# A minibinder at the surface of a MarR-type protein

The target is an HTH marR-type domain-containing protein from Micrococcales: MEPNQSPASFGDAYRVALRPQTLLIQQVVALNKQFETEAGRAIGLNATDTAALGEVMLSGPLSPTELARRLQVSTAAVTTIVDRLESTGHVTRAQHPTDRRAVLVTPTPESVQRAIRTLIPVAQAIDSALDAFEDDEREVITRYLEAVAERQRATLSA

The starting design is a 63-residue minibinder: MENLTREEKEAYAGYMYELIKRNLSEEEAEEGLKRLQEAIDKGDDEKFYELVKEFFEEIVEAR

The site has three parts. A target helix running from P109 to Q124 faces the binder's N-terminal loop and the start of its helix 1. A turn, where another target helix ends at M57, L58 and S59 and continues into G60 and P61, meets the later part of helix 1. Target strands carrying A94, L104, T106 and P107 lie against the binder's helix 3 and C-terminus.

Structures and outcomes alike are computed, with each effect drawn from a comparison of predicted interfaces and none from measurement. Each candidate is built on the best design so far, called the parent, and judged against it.

## The P109 helix and the turn

The first candidate is Y12S/F56K, and for the binder in complex with the target it is predicted to be a strongly affinity-reducing change. In the parent, binder Y12 extends from helix 1 to lie against target P109, V112, Q113 and I116, hydrogen-bonding to the P109 backbone. Binder F56, on helix 3, rests on target T106 and P109. The candidate has no reliable placement, so its contacts cannot be read. Giving up both rings probably removes much nonpolar contact, but the loss cannot be assigned to either substitution.

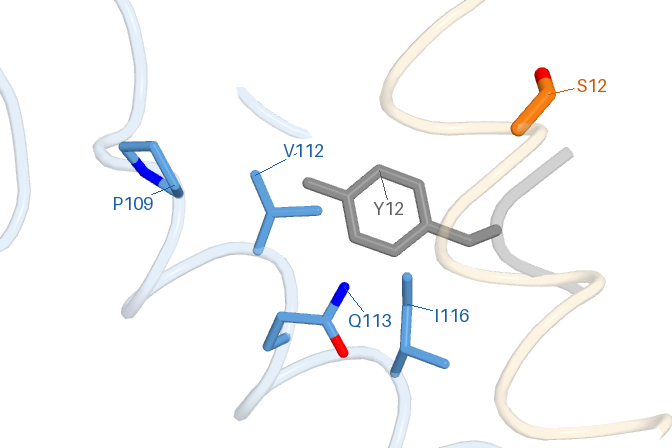
Y12S beside target P109, V112, Q113 and I116, with the old side chain in gray, the new one in orange and target residues in blue. These views use one predicted model apiece and draw its polar contacts as dashes; the discussion ignores those that don't recur across predictions.

Against the target, the Y12P/R22A form is predicted to perform far worse than the parent, and again no dependable complex emerges. Proline lacks tyrosine's reach and tends to disrupt a helix. Binder R22, later in helix 1, touches target S59 and hydrogen-bonds to the L58 backbone, a bond that alanine's side chain cannot make. Either substitution could contribute.

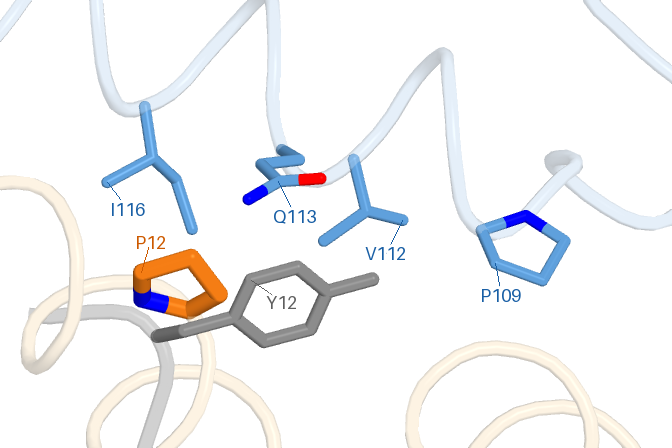
Y12P with target P109, V112, Q113 and I116.

The N23S variant's affinity is estimated to be lower than the parent's. Binder N23, on helix 1, hydrogen-bonds to the backbone of target S59, whereas serine keeps no consistent contact, perhaps because it is too short. Binder R63 picks up a bond to the S59 backbone but loses its salt bridge with target E66.

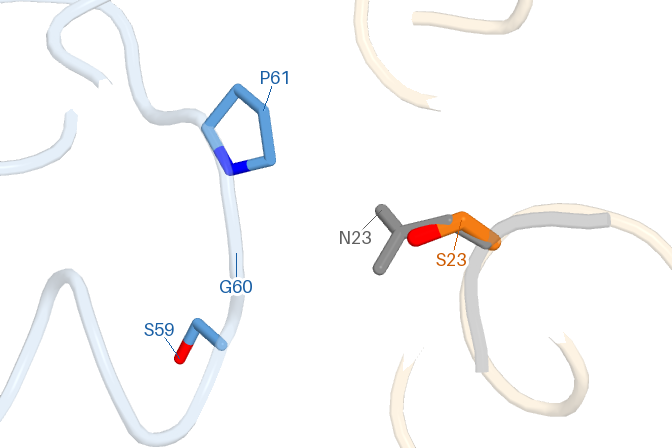
N23S with target S59, G60 and P61.

## The edge at I120 and Q124

E7R is predicted to be an affinity-neutral change. Binder E7, early in helix 1, leans on target I120 and hydrogen-bonds to Q124. Arginine gives up both interactions and simply rests against Q124. Since even reversing the charge makes little difference, the position does not appear to need an acid.

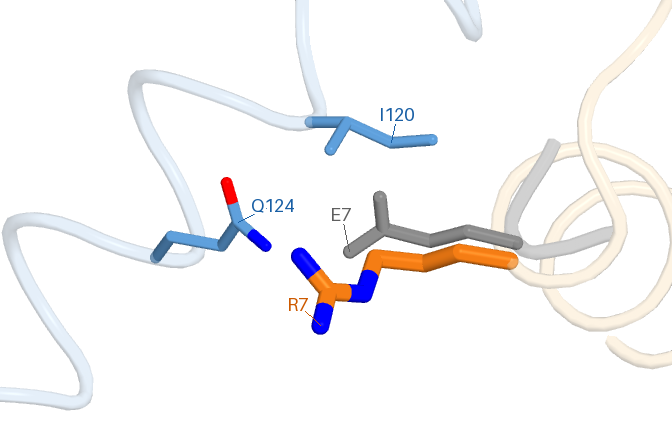
E7R with target I120 and Q124.

The E7M form is expected to perform on a par with the parent. Methionine keeps the nonpolar contact with target I120 and drops the Q124 bond. Elsewhere, binder N23 shifts its backbone partner from target S59 to G60, binder L19 leaves G60, and the backbone of binder M1 loses its bond to target E110. None of this adds up to a clear difference, and the starting design remains the parent.

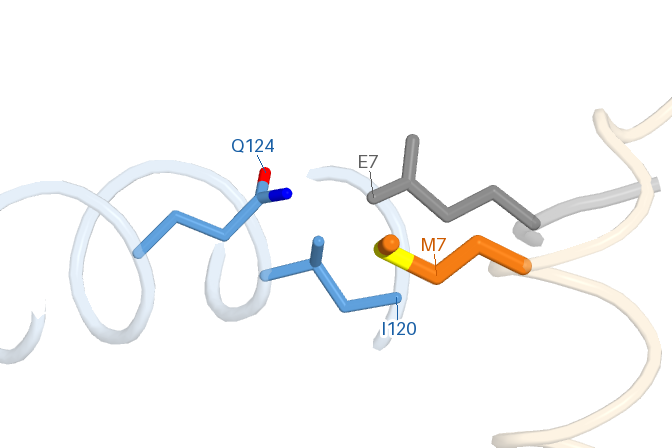
E7M with target I120 and Q124.

## Around P109 and the strands

For Y12F, affinity is estimated to be lower than the parent's. This substitution removes only the hydroxyl. The binder's ring still lies against target V112, Q113 and I116, but both the hydrogen bond and the packing with P109 disappear. The hydroxyl therefore seems to matter in itself, tying the ring to the target backbone.

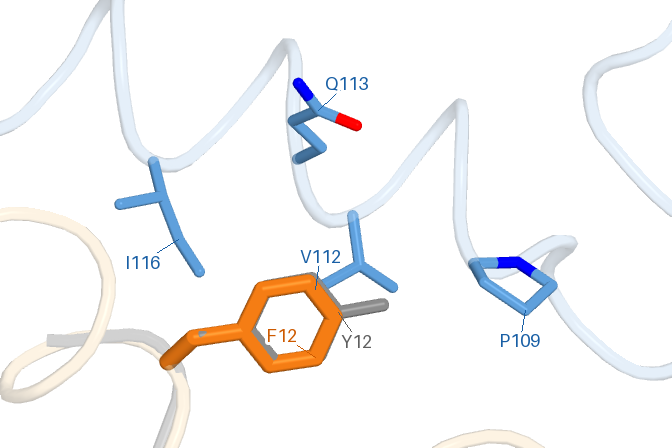
Y12F with target P109, V112, Q113 and I116.

In the complex, Y12I/V60H is predicted to reduce affinity sharply. Isoleucine offers a short, branched side chain in place of the binder's ring and hydroxyl. Binder V60, on helix 3, sits against target P61 and A94, where histidine would be bulkier and more polar. The candidate cannot be positioned with confidence, so these remain possible causes, and the pair cannot be separated.

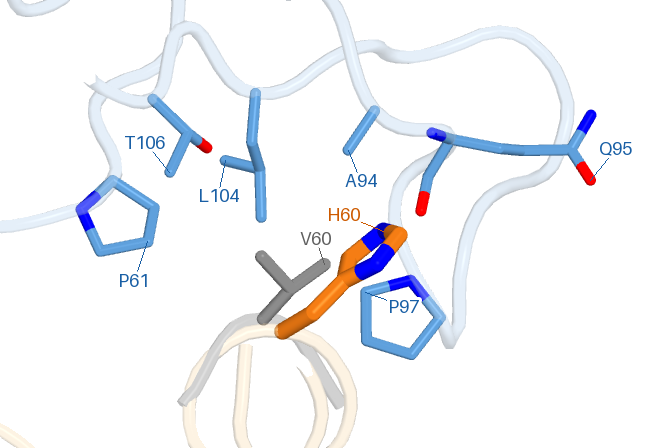
V60H, laid onto the earlier design's pose, with target P61, A94, Q95, P97, L104 and T106.

## The N-terminal loop and its neighbours

The N3S/E7R form is predicted to perform worse than the parent. Binder position 3 bonds to target R117 through its backbone, and serine preserves this. Binder R7 again rests on target Q124. Farther away, binder M1 loses its backbone bond to target E110, and binder Y15 no longer packs against target M57. Because E7R alone is about neutral, the cost likely comes from N3S or the combination, possibly through a change in the loop's shape.

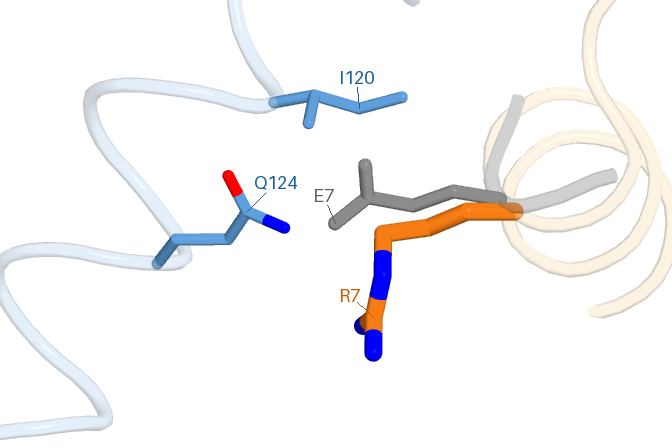
E7R with target I120 and Q124.

The L4T/F56I variant's estimated affinity falls below the parent's. Binder L4, in the loop, lies against target Q113, which threonine does not steadily reach. Isoleucine at binder position 56 keeps target T106 but loses P109. Binder Y49 gains contact with P109 and a hydrogen bond to Q113, while the backbones of binder M1, E2 and N3 lose their bonds to target E110, Q113 and R117. A loosened loop may explain the decline, though neither substitution is isolated.

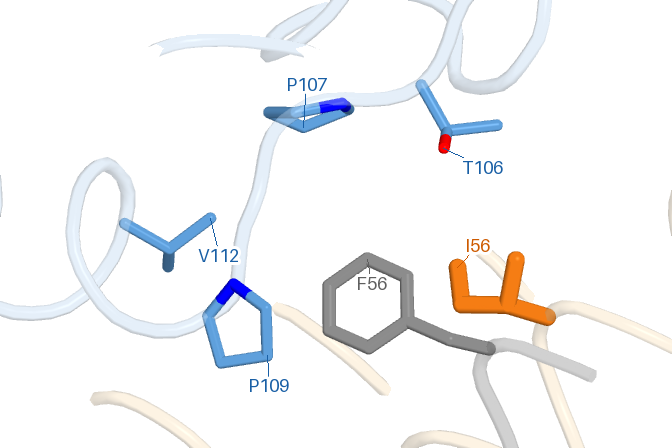
F56I with target T106, P107, P109 and V112.

## Along helix 1

Y15H/N23G is predicted to be a strongly affinity-reducing change. Binder Y15 bridges two parts of the site, lying against target M57 and V112 and hydrogen-bonding to the M57 backbone. Histidine is shorter and more polar, while glycine removes the binder N23 side chain that reaches the turn. No trustworthy pose is found. Weakening both attachments to the turn is a plausible cause.

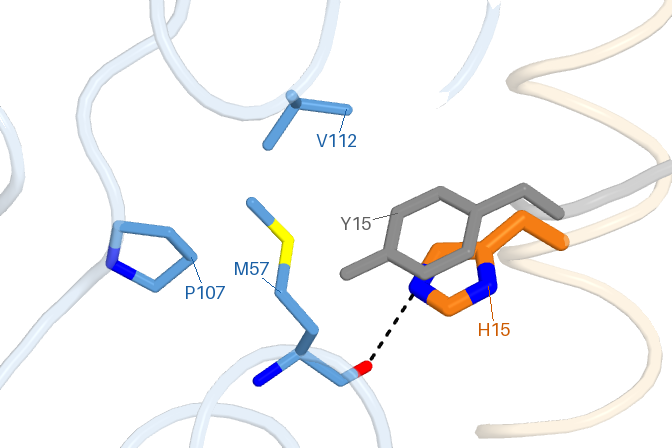
Y15H with target M57, P107 and V112.

Against the target, the E7Q form is predicted to perform better than the parent. Binder Q7 keeps the contact with target I120 and loses the Q124 hydrogen bond, so no new contact explains the gain. Removing the negative charge is not a sufficient explanation either, since arginine and methionine also remove it without benefit. A neutral amide may simply suit this edge. E7Q is carried forward as the new parent.

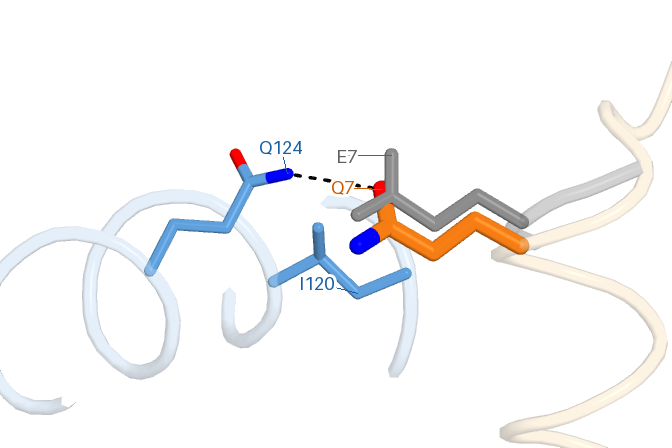
E7Q with target I120 and Q124.

The Y12M variant's affinity is estimated to be far lower than the parent's. Like phenylalanine, methionine reaches target V112, Q113 and I116 but loses P109 and its backbone bond. Binder F56 also leaves P109, and binder Q7 leaves target I120, although binder V60 gains target L104. The larger penalty suggests that a rigid ring helps to seat the binder, in addition to what the hydroxyl provides.

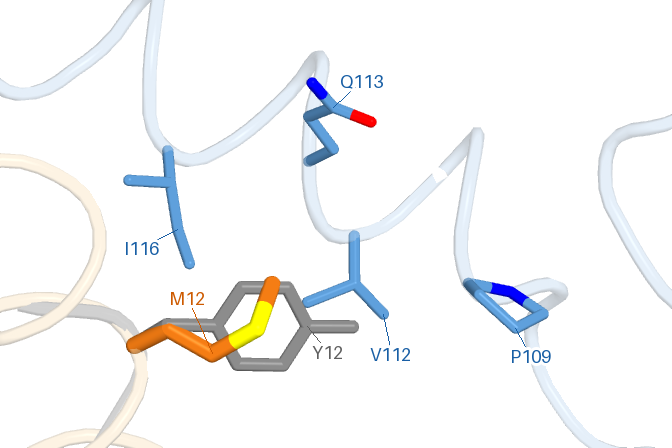
Y12M with target P109, V112, Q113 and I116.

## Either side of G60 and P61

V60L comes out as an affinity-neutral change in the modelled complex. Binder L60 retains target P61 and A94 and extends to L104, while binder L19 loses touch with target G60. There is evidently room for a slightly larger aliphatic group, but filling it brings no clear gain, and valine stays.

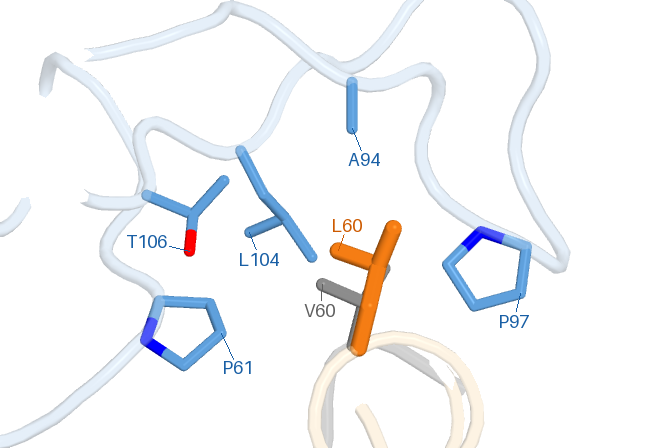
V60L with target P61, A94, P97, L104 and T106.

The L19Q/I59L form is expected to perform better than the parent. On helix 1, binder L19 only rests against target G60, whereas glutamine hydrogen-bonds to the backbone of M57, L58 and G60. The end of a helix exposes carbonyl groups, which suit a hydrogen-bond donor. On helix 3, binder L59 lies against target P61 just as isoleucine does. The new bonds are an appealing explanation, but leucine's greater preference for helices could also help, and neither substitution is tested alone. Both join E7Q in the parent.

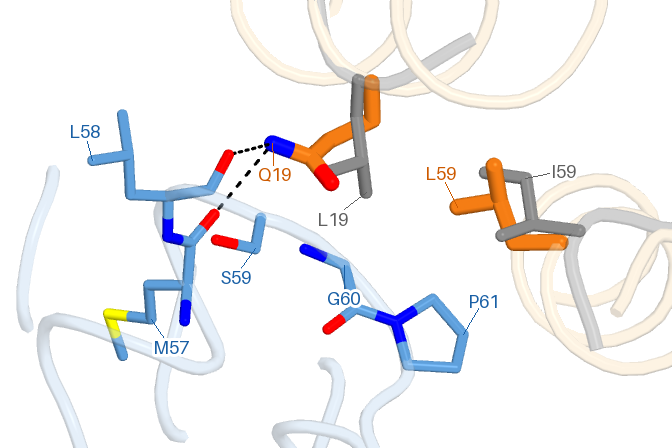
L19Q/I59L with target M57, L58, S59, G60 and P61.

## The Q113 face and helix 3

With L4M, affinity is estimated to be higher than the parent's. Binder M4 lies against target Q113 as leucine does, perhaps fitting more easily because it is unbranched. The visible change is at the turn, where binder Q19 loses its backbone partners and binder R22 now bonds to the backbone of target L58, S59 and G60. The contacts do not show how a loop substitution causes this exchange, but they caution against treating the Q19 bonds as essential. L4M is carried forward.

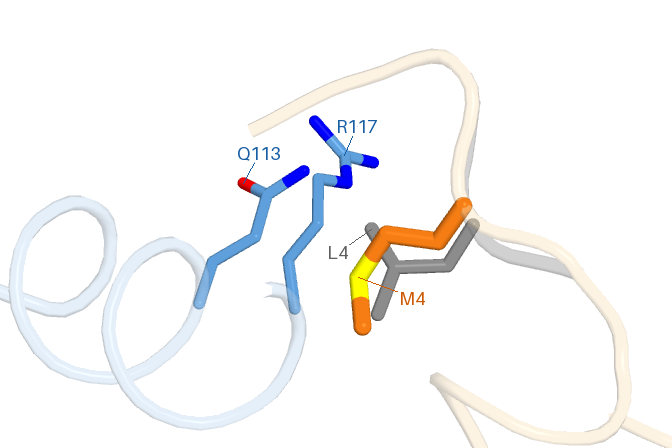
L4M with target Q113 and R117.

For the bound pair, Y12K/E61R is predicted to lower affinity greatly, and no reliable arrangement is obtained. Lysine puts a flexible, charged chain where the binder's ring meets target P109, V112 and I116. Binder E61, on helix 3, only grazes target P97 in the parent. The single substitutions at position 12 make Y12K the likelier cause, although a contribution from E61R cannot be excluded.

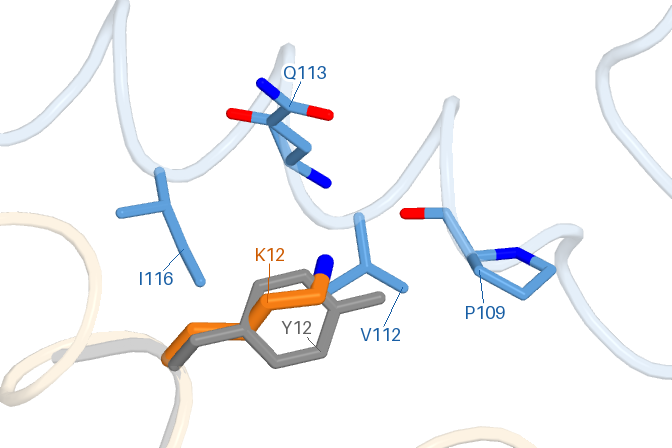
Y12K, laid onto the earlier design's pose, with target P109, V112, Q113 and I116.

The M4Y/F56Y form is predicted to perform much worse than the parent. Binder Y4 touches target R117 as well as Q113. Binder F56, which in this parent lies on target P107 and P109, shifts to T106 and P107 as a tyrosine. Binder E8 and Y49 gain hydrogen bonds to target Q113, and binder V60 reaches target L104. However, binder E2 loses its backbone bond to Q113, and binder Y12 loses its bond to P109. One or both larger side chains may displace the binder, and the added contacts apparently do not compensate.

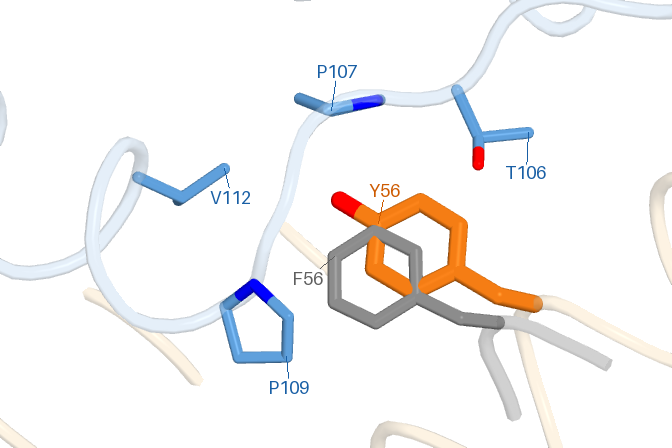
F56Y with target T106, P107, P109 and V112.

The Y15N/V60I variant's affinity is estimated to be far below the parent's, and its placement is too uncertain to interpret. Asparagine is probably too short to span target M57 and V112 as binder Y15 does. Isoleucine slightly enlarges binder V60, which here touches target A94. The earlier tolerance of leucine there points toward Y15N, but isoleucine has a different shape and is not tested alone.

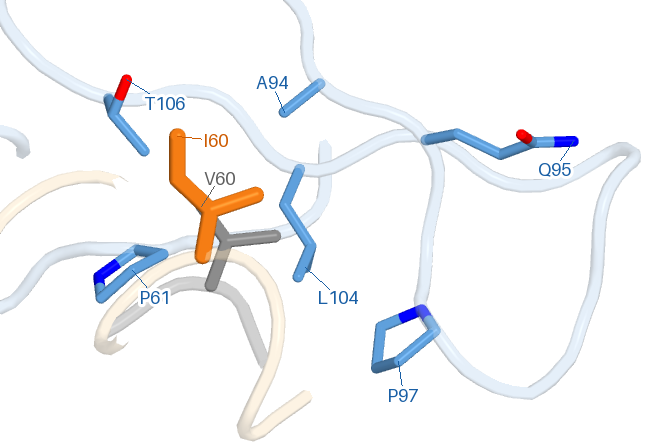
V60I, laid onto the earlier design's pose, with target P61, A94, Q95, P97, L104 and T106.

L59Y is predicted to be an affinity-reducing change. Binder Y59 keeps the contact with target P61 and adds a hydrogen bond to the G60 backbone, while binder V60 gains target T106. These contacts do not explain the decline. The bulky ring may fit poorly beside the turn.

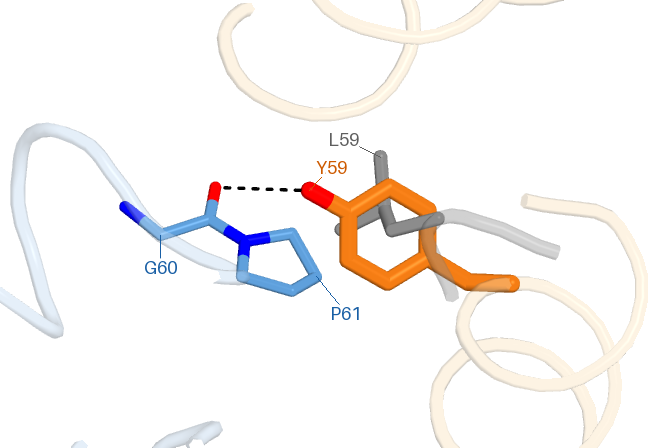
L59Y with target G60 and P61.

## The whole interface

The best design carries L4M/E7Q/L19Q/I59L. It is predicted to bind far better than the starting design, and its interface is modelled with confidence.

Its sequence is: MENMTRQEKEAYAGYMYEQIKRNLSEEEAEEGLKRLQEAIDKGDDEKFYELVKEFFEELVEAR

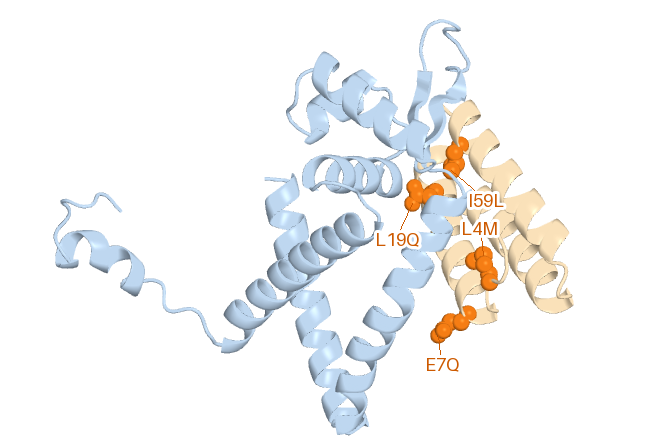
The final complex, with the target in pale blue, the binder in pale orange and side chains that differ from the start as orange spheres.

Above all, the predictions favor tyrosine at binder position 12, with its ring against target P109, V112, Q113 and I116 and its hydroxyl bonded to the P109 backbone. They also support keeping binder Y15 across target M57 and V112, and binder F56 against target P107 and P109, although that evidence comes only from paired substitutions.

At the turn, they favor hydrogen-bond donors long enough to reach the target backbone, as binder R22 and N23 do. Binder Q19 is supported only together with L59 and makes no steady contact in the final model. Beside target P61 and A94, modest aliphatic side chains suit binder positions 59 and 60, while binder R63 bonds to the P61 backbone and pairs with target E66.

Along the rest of the P109 helix, they favor methionine at binder position 4 against target Q113 and glutamine at position 7 against target I120. The N-terminal backbone stays bonded to target Q113 and R117, and binder E8 forms a salt bridge with R117.

The predictions argue against replacing binder Y12, shortening N23, putting tyrosine at position 59, or accepting extra contacts at the price of the bond from binder Y12 to the target's P109 backbone.